# Side-chain replacements in a minibinder against a TetR-family protein

The target is the transcriptional regulator TetR C-terminal Proteobacteria type domain-containing protein from Streptosporangiaceae.

Target sequence: MAVSLREDRTGGSVDHFLALLQDRLPLWLSILHDLSHHIGRGCVSDNLLPIAQAGIDYYVDVQSAALPAFTSPNVTVRFREAIRDNGLGPPTETAPLAAYLAAEQRLGRIRADVDPEASARLLIAGCFHRAYIEMFVGADAGPTRAASAVEIVRELRLEPVTSPVA

Starting binder sequence: MFDDDDDDDDEVLREYERFFGVFLAALVDAFGGDPALRRKAERVLRDSMRALRRLLRRRRRRR

Co-folded model of the target and the binder:
């Protein structure tokens, strides 16, 4: 029975991680792909706010489940190497988001000097970082997820500046 | 094109399969290529693709 407890800790953690991904990843990606329906509608910041909120929520779930599954540094290194050897980047989340930003930019709703690909990566990185911090210091130690989502979108500085008063 | 919506969903699902398939294969490899884990990862991929297809169709039919 003691061996079962240790196996549960290792095998159960990977099983839990896979089950969480099976449940959460399709939902997250469907939300990202739905963003295309908002091109040219509302304001860009308002359209992105629910995306940033959903991204933080997704990464909190996924990172919390991943930590117990990746308990060995050797597993983490092997996983990273395997990802690299198979030519996988993180395009799945960034691609639909970058496509949305590029479309809004073509419509003049985002500043012409913005890089849509880089902005998509920054939004995702902000969500990932907020979730990462929560894992180590708890949900109550800093800004709420909602406050962080607002900050992330605001600091992308995407919308054109209205007529300056110089 | 008559089936533009189906083609869009198929492209999304193809991208998903490529990304998540590679991710799951990398995970299985990181755990030593465990055959039981590989079988579970294959089930997870199939079931999650089915779920994603449903979600994409539901968003199209919300009108």
């Amino acid at each position: 029975m003691a061996v079962s407890l240790r196996e549960d800790r290792t095998g159960g953690s990977v099983d839990h991680f896979l089950a969480l991904l099976q449940d959460r990843l399709p939902l997250w990606l469907s939300i990202l792909h739905d963003l295309s329906h908002h091109i040219g509608r509302g304001c860009v910041s308002d359209n992105l706010l629910p995306i940033a909120q959903a991204g933080i929520d997704y990464y909190v779930d996924v990172q919390s489940a991943a930590l117990p599954a990746f308990t060995s540094p050797n597993v983490t290194v092997r996983f990273r190497e395997a990802i690299r050897d198979n030519g996988l980047g993180p395009p799945t989340e960034t691609a639909p988001l970058a496509a949305y930003l590029a479309a809004e930019q073509r419509l003049g709703r985002i500043r012409a000097d913005v890089d849509p690909e880089a902005s998509a990566r920054l939004l995702i990185a902000g969500c990932f970082h907020r979730a990462y911090i929560e894992m180590f210091v708890g949900a109550d130690a800093g800004p709420t997820r909602a406050a962080s989502a607002v900050e992330i979108v605001r600091e992308l500085r995407l919308e054109p500046v209205t007529s300056p008063v110089a | 094109m008559f089936d533009d919506d189906d083609d869009d969903d198929d492209e999304v699902l193809r991208e998903y399969e490529r990304f998540f398939g590679v991710f799951l294969a990398a995970l299985v490899d990181a755990f030593g290529g465990d055959p039981a884990l590989r079988r579970k990862a294959e089930r997870v991929l199939r079931d999650s693709m089915r779920a994603l297809r449903r979600l994409l169709r539901r968003r199209r039919r919300r009108r």

All structures and outcomes described here are computed predictions, and none has been tested experimentally.

## Helix 2 and the middle of helix 1

K40M/S48R alters binder helix 2, where Lys40 forms a salt bridge with target Asp15 and touches target Leu18, and Ser48 rests against target Gln22. The variant's predicted affinity is far lower than that of the starting sequence. No reliable bound arrangement emerges, so the cause is uncertain: the charge pair may be missed, or arginine may be too bulky for the serine site.

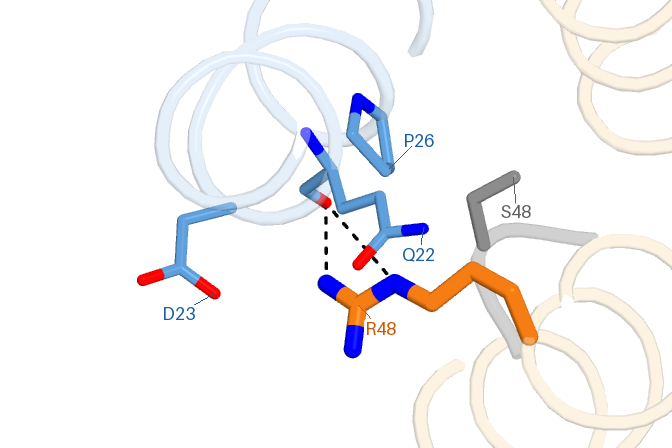
S48R near target Gln22, Asp23 and Pro26, with the old side chain gray, the new one orange and target residues blue. The close-ups each come from a single predicted structure, whose polar contacts are dashed; only those that persist from model to model count as bonds in the text.

L52S/L55T replaces two helix 2 leucines that cover target Pro26 and Ser30, with binder Leu55 also reaching target Leu27. The computed effect on binding is strongly negative. The binder has no well-defined placement, plausibly because small hydroxyl-bearing side chains offer too little nonpolar surface to cover this patch.

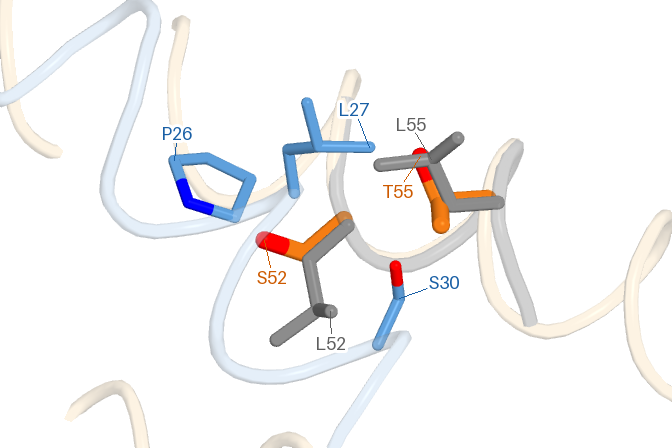
L52S/L55T laid onto the parent's pose, beside target Pro26, Leu27 and Ser30.

In F23I/S48E, helix 1 gives up Phe23, which sits among target Phe17, Leu21 and Phe79, and helix 2 gives up the serine beside target Gln22. Introducing the pair brings a large decline in predicted binding. The resulting complex is too uncertain to interpret. Isoleucine may underfill an aromatic pocket, although position 48 could also be intolerant of long, charged side chains.

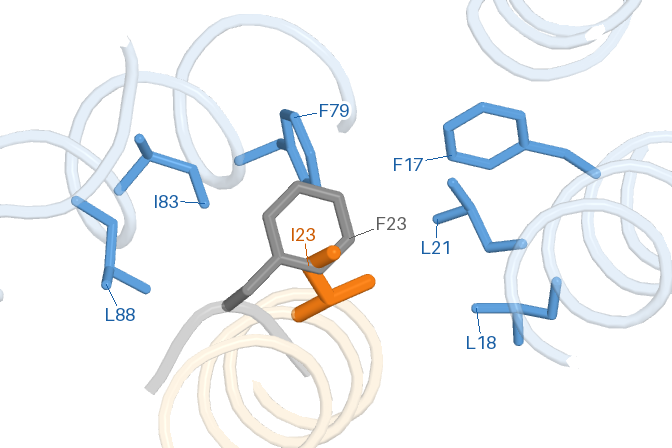
F23I among target Phe17, Leu21, Phe79 and Ile83.

## The aromatic face of helix 1

F19W/D29E changes binder Phe19, which lies against target loop residues Leu88 and Thr92, and binder Asp29, which grazes target Arg78. Computed scoring places the variant above the parent sequence, and both replacements are carried forward. Binder Trp19 keeps the loop contacts, and Glu29 reaches target Ala82. The backbone of binder Ala30 gains a hydrogen bond to target Arg78, while binder Val22 loses target Asn86. The broader indole ring may cover the loop better, but the longer glutamate could also contribute.

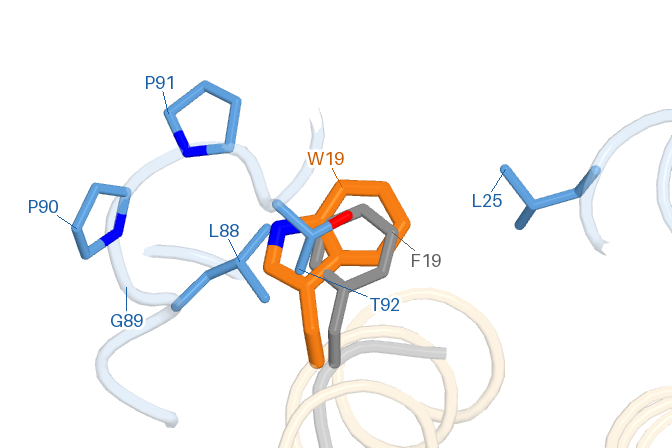
F19W beside target Leu88, Pro90, Pro91 and Thr92.

F20Y/R63V modifies binder Phe20, which contacts target Leu21 and Leu25, and the terminal Arg63, which pairs with target Asp34 and touches target His37. The variant is expected to bind much less tightly than the parent sequence. Binder Tyr20 hydrogen-bonds to target Glu93 and trades target Leu21 for Leu29, while Val63 finds no lasting partner. Binder Tyr16, Phe23 and Leu27 each lose a target leucine. Satisfying the hydroxyl may disturb the hydrophobic packing, and the missing salt bridge may add to the cost.

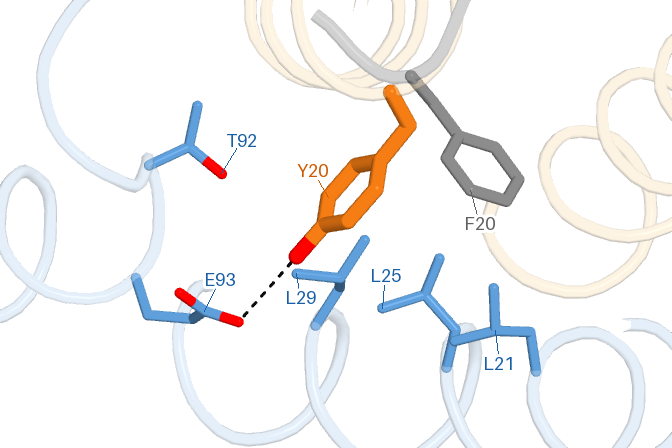
F20Y with target Leu21, Leu25, Leu29 and Glu93.

W19M/F31L removes two binder rings: Trp19, on target Leu88 and Thr92, and Phe31, on target Thr10, Val14 and Val75. This makes modelled binding much weaker. The new side chains keep those partners except Thr10, yet binder Tyr16, Phe23 and Leu27 again lose leucine contacts. One or both rings may help seat the whole helix.

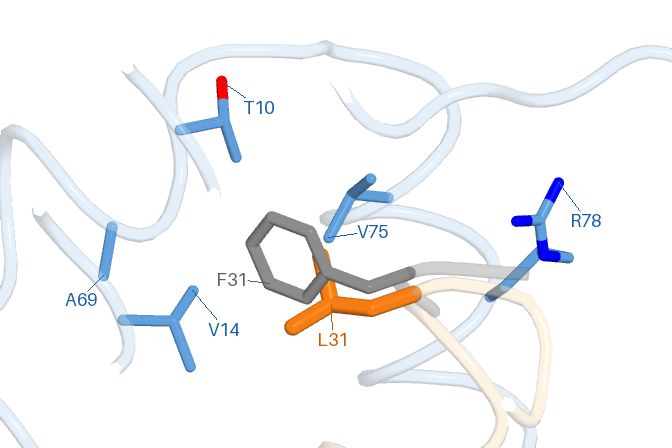
F31L near target Thr10, Val14 and Val75.

## The flanks of the two helices

V22M/L56P replaces binder Val22, next to target Leu88, and binder Leu56, next to target Ser30. Predicted affinity relative to the parent sequence is far lower. The bound geometry is unresolved. Proline lacks the backbone amide hydrogen that a helix relies on and may distort helix 2, though an effect of methionine cannot be excluded.

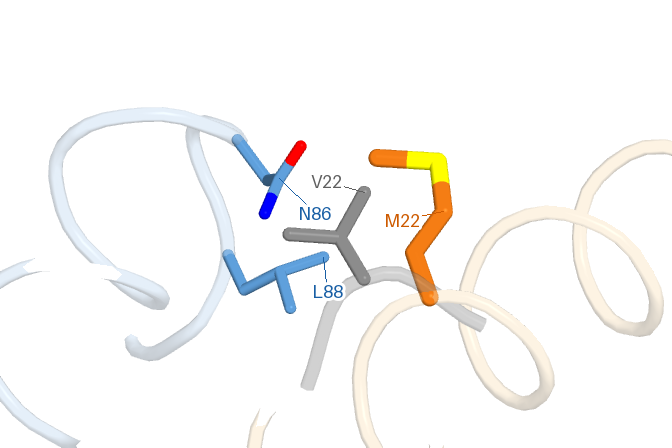
V22M beside target Asn86 and Leu88.

K40L/D47N removes two charges from helix 2. In the current parent sequence, Lys40 touches target Asp15 and Leu18 without its earlier salt bridge, and Asp47 touches target Gln22. The predicted effect on binding is positive, and this variant becomes the parent sequence.

Binder Leu40 retains both partners, and Asn47 adds a hydrogen bond to target Gln22. Elsewhere, binder Arg18 hydrogen-bonds to the backbone of target Leu88, and binder Val44 and Leu52 gain target Leu18 and Leu29, respectively. Leucine plausibly suits its nonpolar neighbour, and asparagine can both donate and accept hydrogen bonds, but their contributions cannot be separated. Lysine appears dispensable here, which shifts suspicion in K40M/S48R toward the arginine.

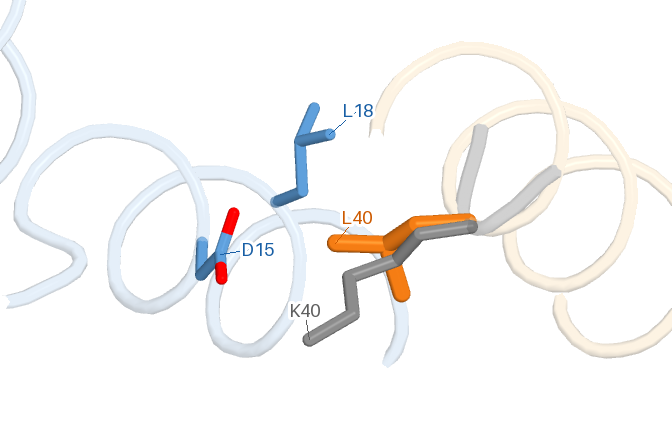
K40L against target Asp15 and Leu18.

## The target loop and the ends of helix 1

W19L/E29Y exchanges the binder tryptophan on target Leu88 and Thr92, together with Glu29, now only marginally in contact with target Arg78 and Ala82. Introducing both produces a steep decline in computed binding. The binder shifts position, neither new side chain holds a stable contact, and its Arg18 hydrogen bond disappears. Leucine may be too small to anchor the helix at the loop, although the tyrosine could also promote the shift.

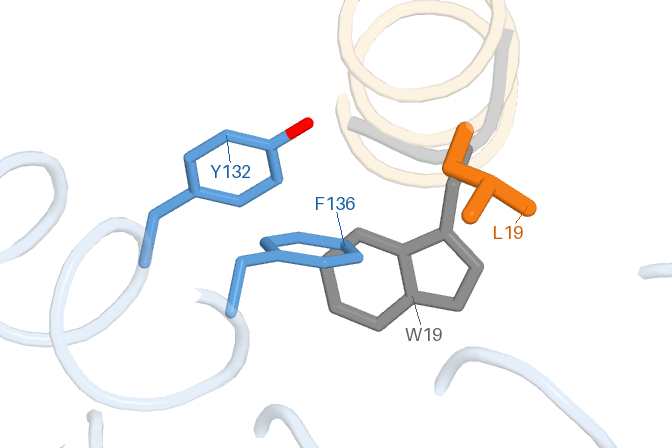
W19L with the parent binder laid onto the new pose, near target Tyr132 and Phe136.

V12F/F31H alters opposite ends of helix 1, where Val12 touches target His33 and Phe31 now touches target Arg9, Val14 and Val75. Scoring of the modelled complex puts it about level with the parent sequence, which is retained. Binder Phe12 keeps target His33 and adds Leu29, Thr92 and Pro96. Binder His31 loses target Arg9 but hydrogen-bonds to the backbone of target Ala69. The added contacts bring no evident benefit; the replacements may each be neutral or may offset one another.

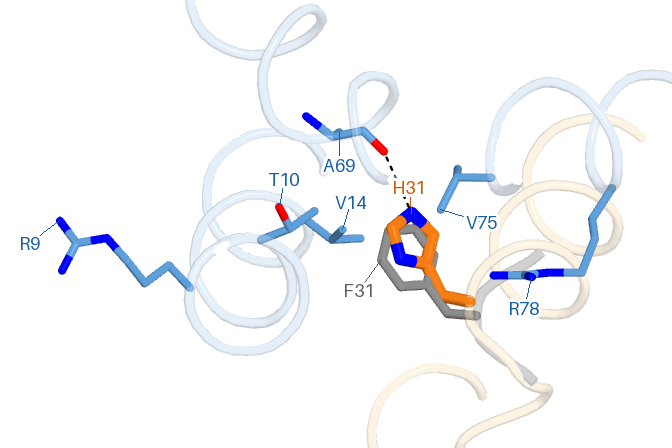
F31H with target Arg9, Val14, Ala69 and Val75.

R18Y/L52N replaces the binder arginine bonded to the backbone of target Leu88 and the leucine covering target Pro26, Leu29 and Ser30. The pair is predicted to leave the binder holding the target far less tightly. No dependable pose is found. As with L52S/L55T, a polar residue at position 52 may undermine a hydrophobic contact, and the arginine may also be missed.

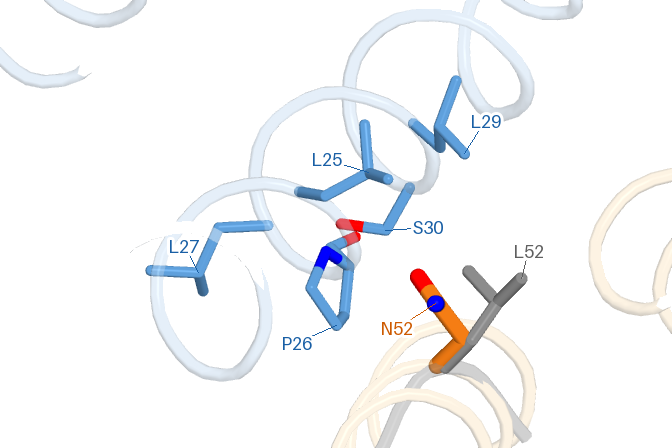
L52N laid onto the parent's pose, beside target Pro26, Leu29 and Ser30.

## The hydrophobic centre and its rim

F20L/A51S changes binder Phe20, on target Leu21 and Leu25, and binder Ala51, on target Pro26. The replacements make predicted binding weaker. Binder Ser51 still meets the proline, but Leu20 reaches only target Leu25. The binder also loses its Arg18 hydrogen bond and the contacts of Tyr16 with target Leu25 and of Ser48 with target Pro26. Leucine seems too short to span the site that the phenyl ring fills.

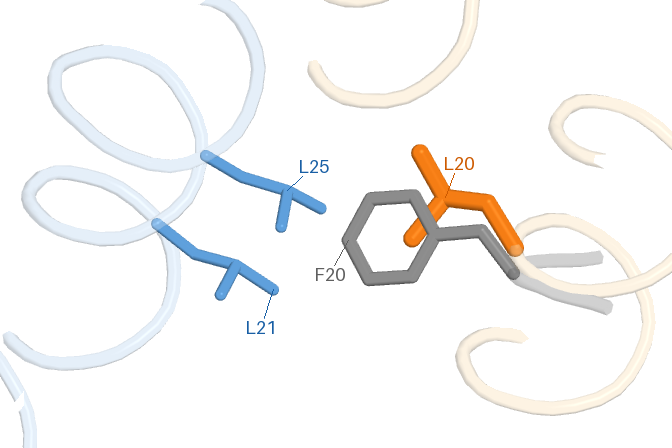
F20L beside target Leu21 and Leu25.

W19Q/L56R places polar side chains at binder Trp19, on target Leu88 and Thr92, and binder Leu56, which skims target Ser30 and His33. The variant's computed affinity is far lower than the parent's. Binder Gln19 keeps both loop partners and hydrogen-bonds to the backbone of target Pro90. Binder Arg56 meets target His33 and Arg59 gains a salt bridge to target Asp34, but the Arg18 hydrogen bond is lost. Together with the methionine and leucine variants, this suggests that position 19 needs a broad aromatic surface for which polar contacts do not compensate.

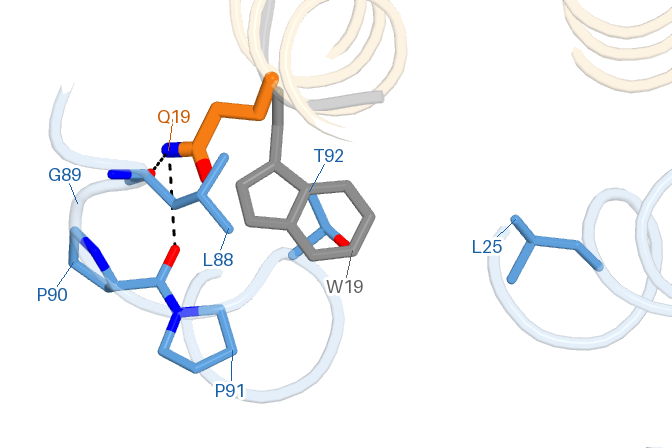
W19Q beside target Leu88, Pro90 and Thr92.

L27Y/A51T enlarges binder Leu27, enclosed by target Val14, Phe17, Leu18, Phe70 and Phe79, and binder Ala51, on target Pro26. The modelled effect on binding is negative. Binder Tyr27 trades target Phe79 for Ala69, Thr51 stays on the proline, and Arg18 loses its hydrogen bond. Tyrosine may be too long and polar for this pocket; alternatively, position 51 may disfavor a hydroxyl, whether from serine or threonine.

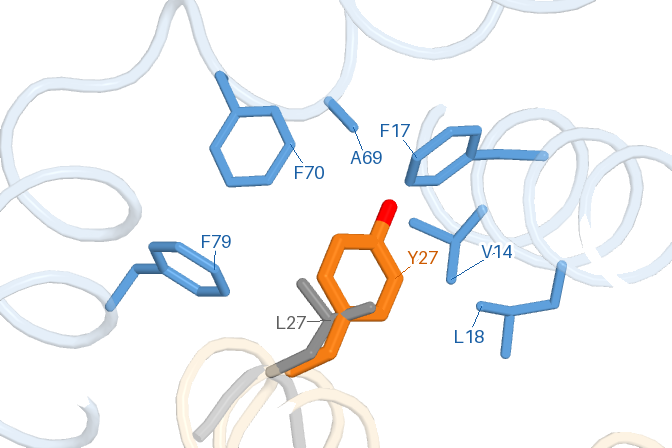
L27Y among target Val14, Phe17, Ala69, Phe70 and Phe79.

F23D/R43L replaces binder Phe23, set among target Phe17, Leu21 and Phe79, and binder Arg43, which scarcely reaches target Gln22. Introducing them gives a sharp decline in predicted binding. No credible complex is obtained. Burying a carboxylate among nonpolar residues is costly, and the similar result with isoleucine suggests that the ring itself matters.

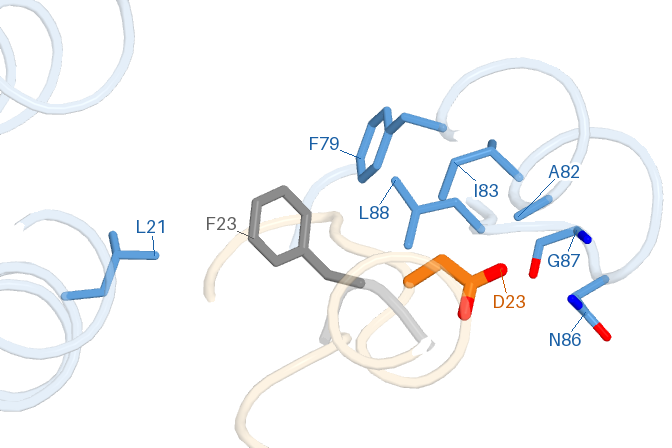
F23D laid onto the parent's pose, near target Leu21, Phe79 and Ile83.

L37H/R60H puts histidine toward both ends of helix 2, where Leu37 contacts target Val14 and Arg60 brushes target His37. Computed scoring places the variant far below the parent sequence. Binder His37 leaves target Val14 and only grazes target Gly11 and Asp15, while binder His60 remains peripheral. The binder's Arg18 hydrogen bond and its Leu52 contact with target Leu29 also disappear. Lost nonpolar packing at position 37 seems the likelier cause.

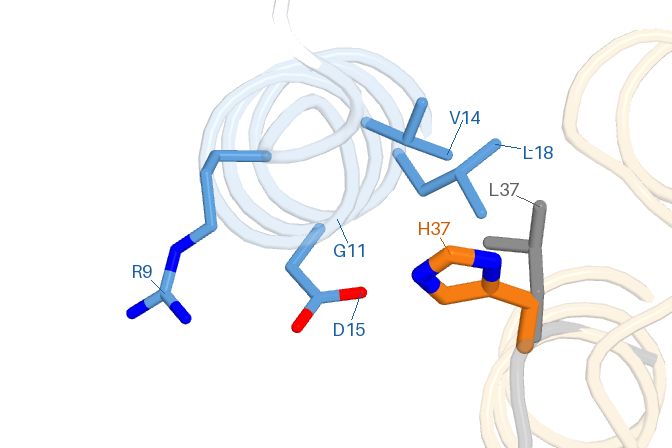
L37H near target Gly11, Val14 and Asp15.

F20M/V44L alters binder Phe20, against target Leu21 and Leu25, and binder Val44, against target Leu18 and Gln22. The variant is expected to bind less tightly than the parent sequence. Binder Leu44 keeps both partners, but Met20 loses target Leu21, and binder Arg18, Ser48 and Arg59 lose contacts farther away. Tyrosine and leucine at position 20 also lose target Leu21, which suggests that phenylalanine fits best, although none of these replacements is tested alone.

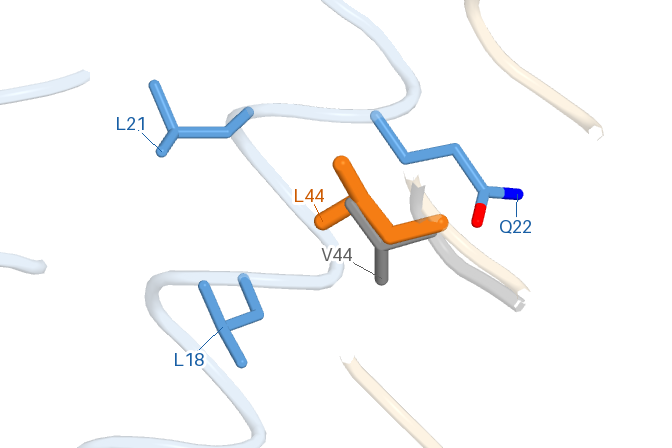
V44L beside target Leu18, Leu21 and Gln22.

## The whole interface

The best design overall carries F19W/D29E/K40L/D47N. Its predicted binding is far better than that of the starting sequence, and its interface is modelled with confidence.

Final binder sequence: MFDDDDDDDDEVLREYERWFGVFLAALVEAFGGDPALRRLAERVLRNSMRALRRLLRRRRRRR

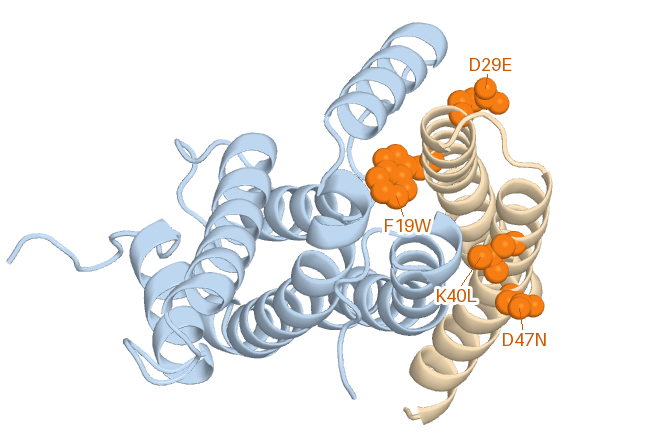
The final complex, with the target pale blue, the binder pale orange and the F19W/D29E/K40L/D47N side chains as orange spheres.

Because the replacements come in pairs, preferences at single positions remain inferences. On helix 1, the predictions favor a closely fitted hydrophobic face: tryptophan at 19 against target Leu88 and Thr92, phenylalanine at 20 across target Leu21 and Leu25, and phenylalanine at 23 with leucine at 27 against target Phe17 and Phe79. The ends of this helix appear more tolerant, accepting phenylalanine at 12 together with histidine at 31.

On helix 2, they favor leucines at 37 and 40 beside target Val14 and Leu18, asparagine at 47 to hydrogen-bond with target Gln22, small residues at 48 and 51, and leucines at 52 and 55 over target Pro26 and Ser30. Binder Arg18 and Arg59 supply hydrogen bonds at the rim. The predictions argue against removing the rings at 19, 20 or 23, placing polar groups at nonpolar contacts, crowding position 48 with a long charged side chain, or putting proline in helix 2. An added hydrogen bond appears useful only when the surrounding hydrophobic packing is preserved.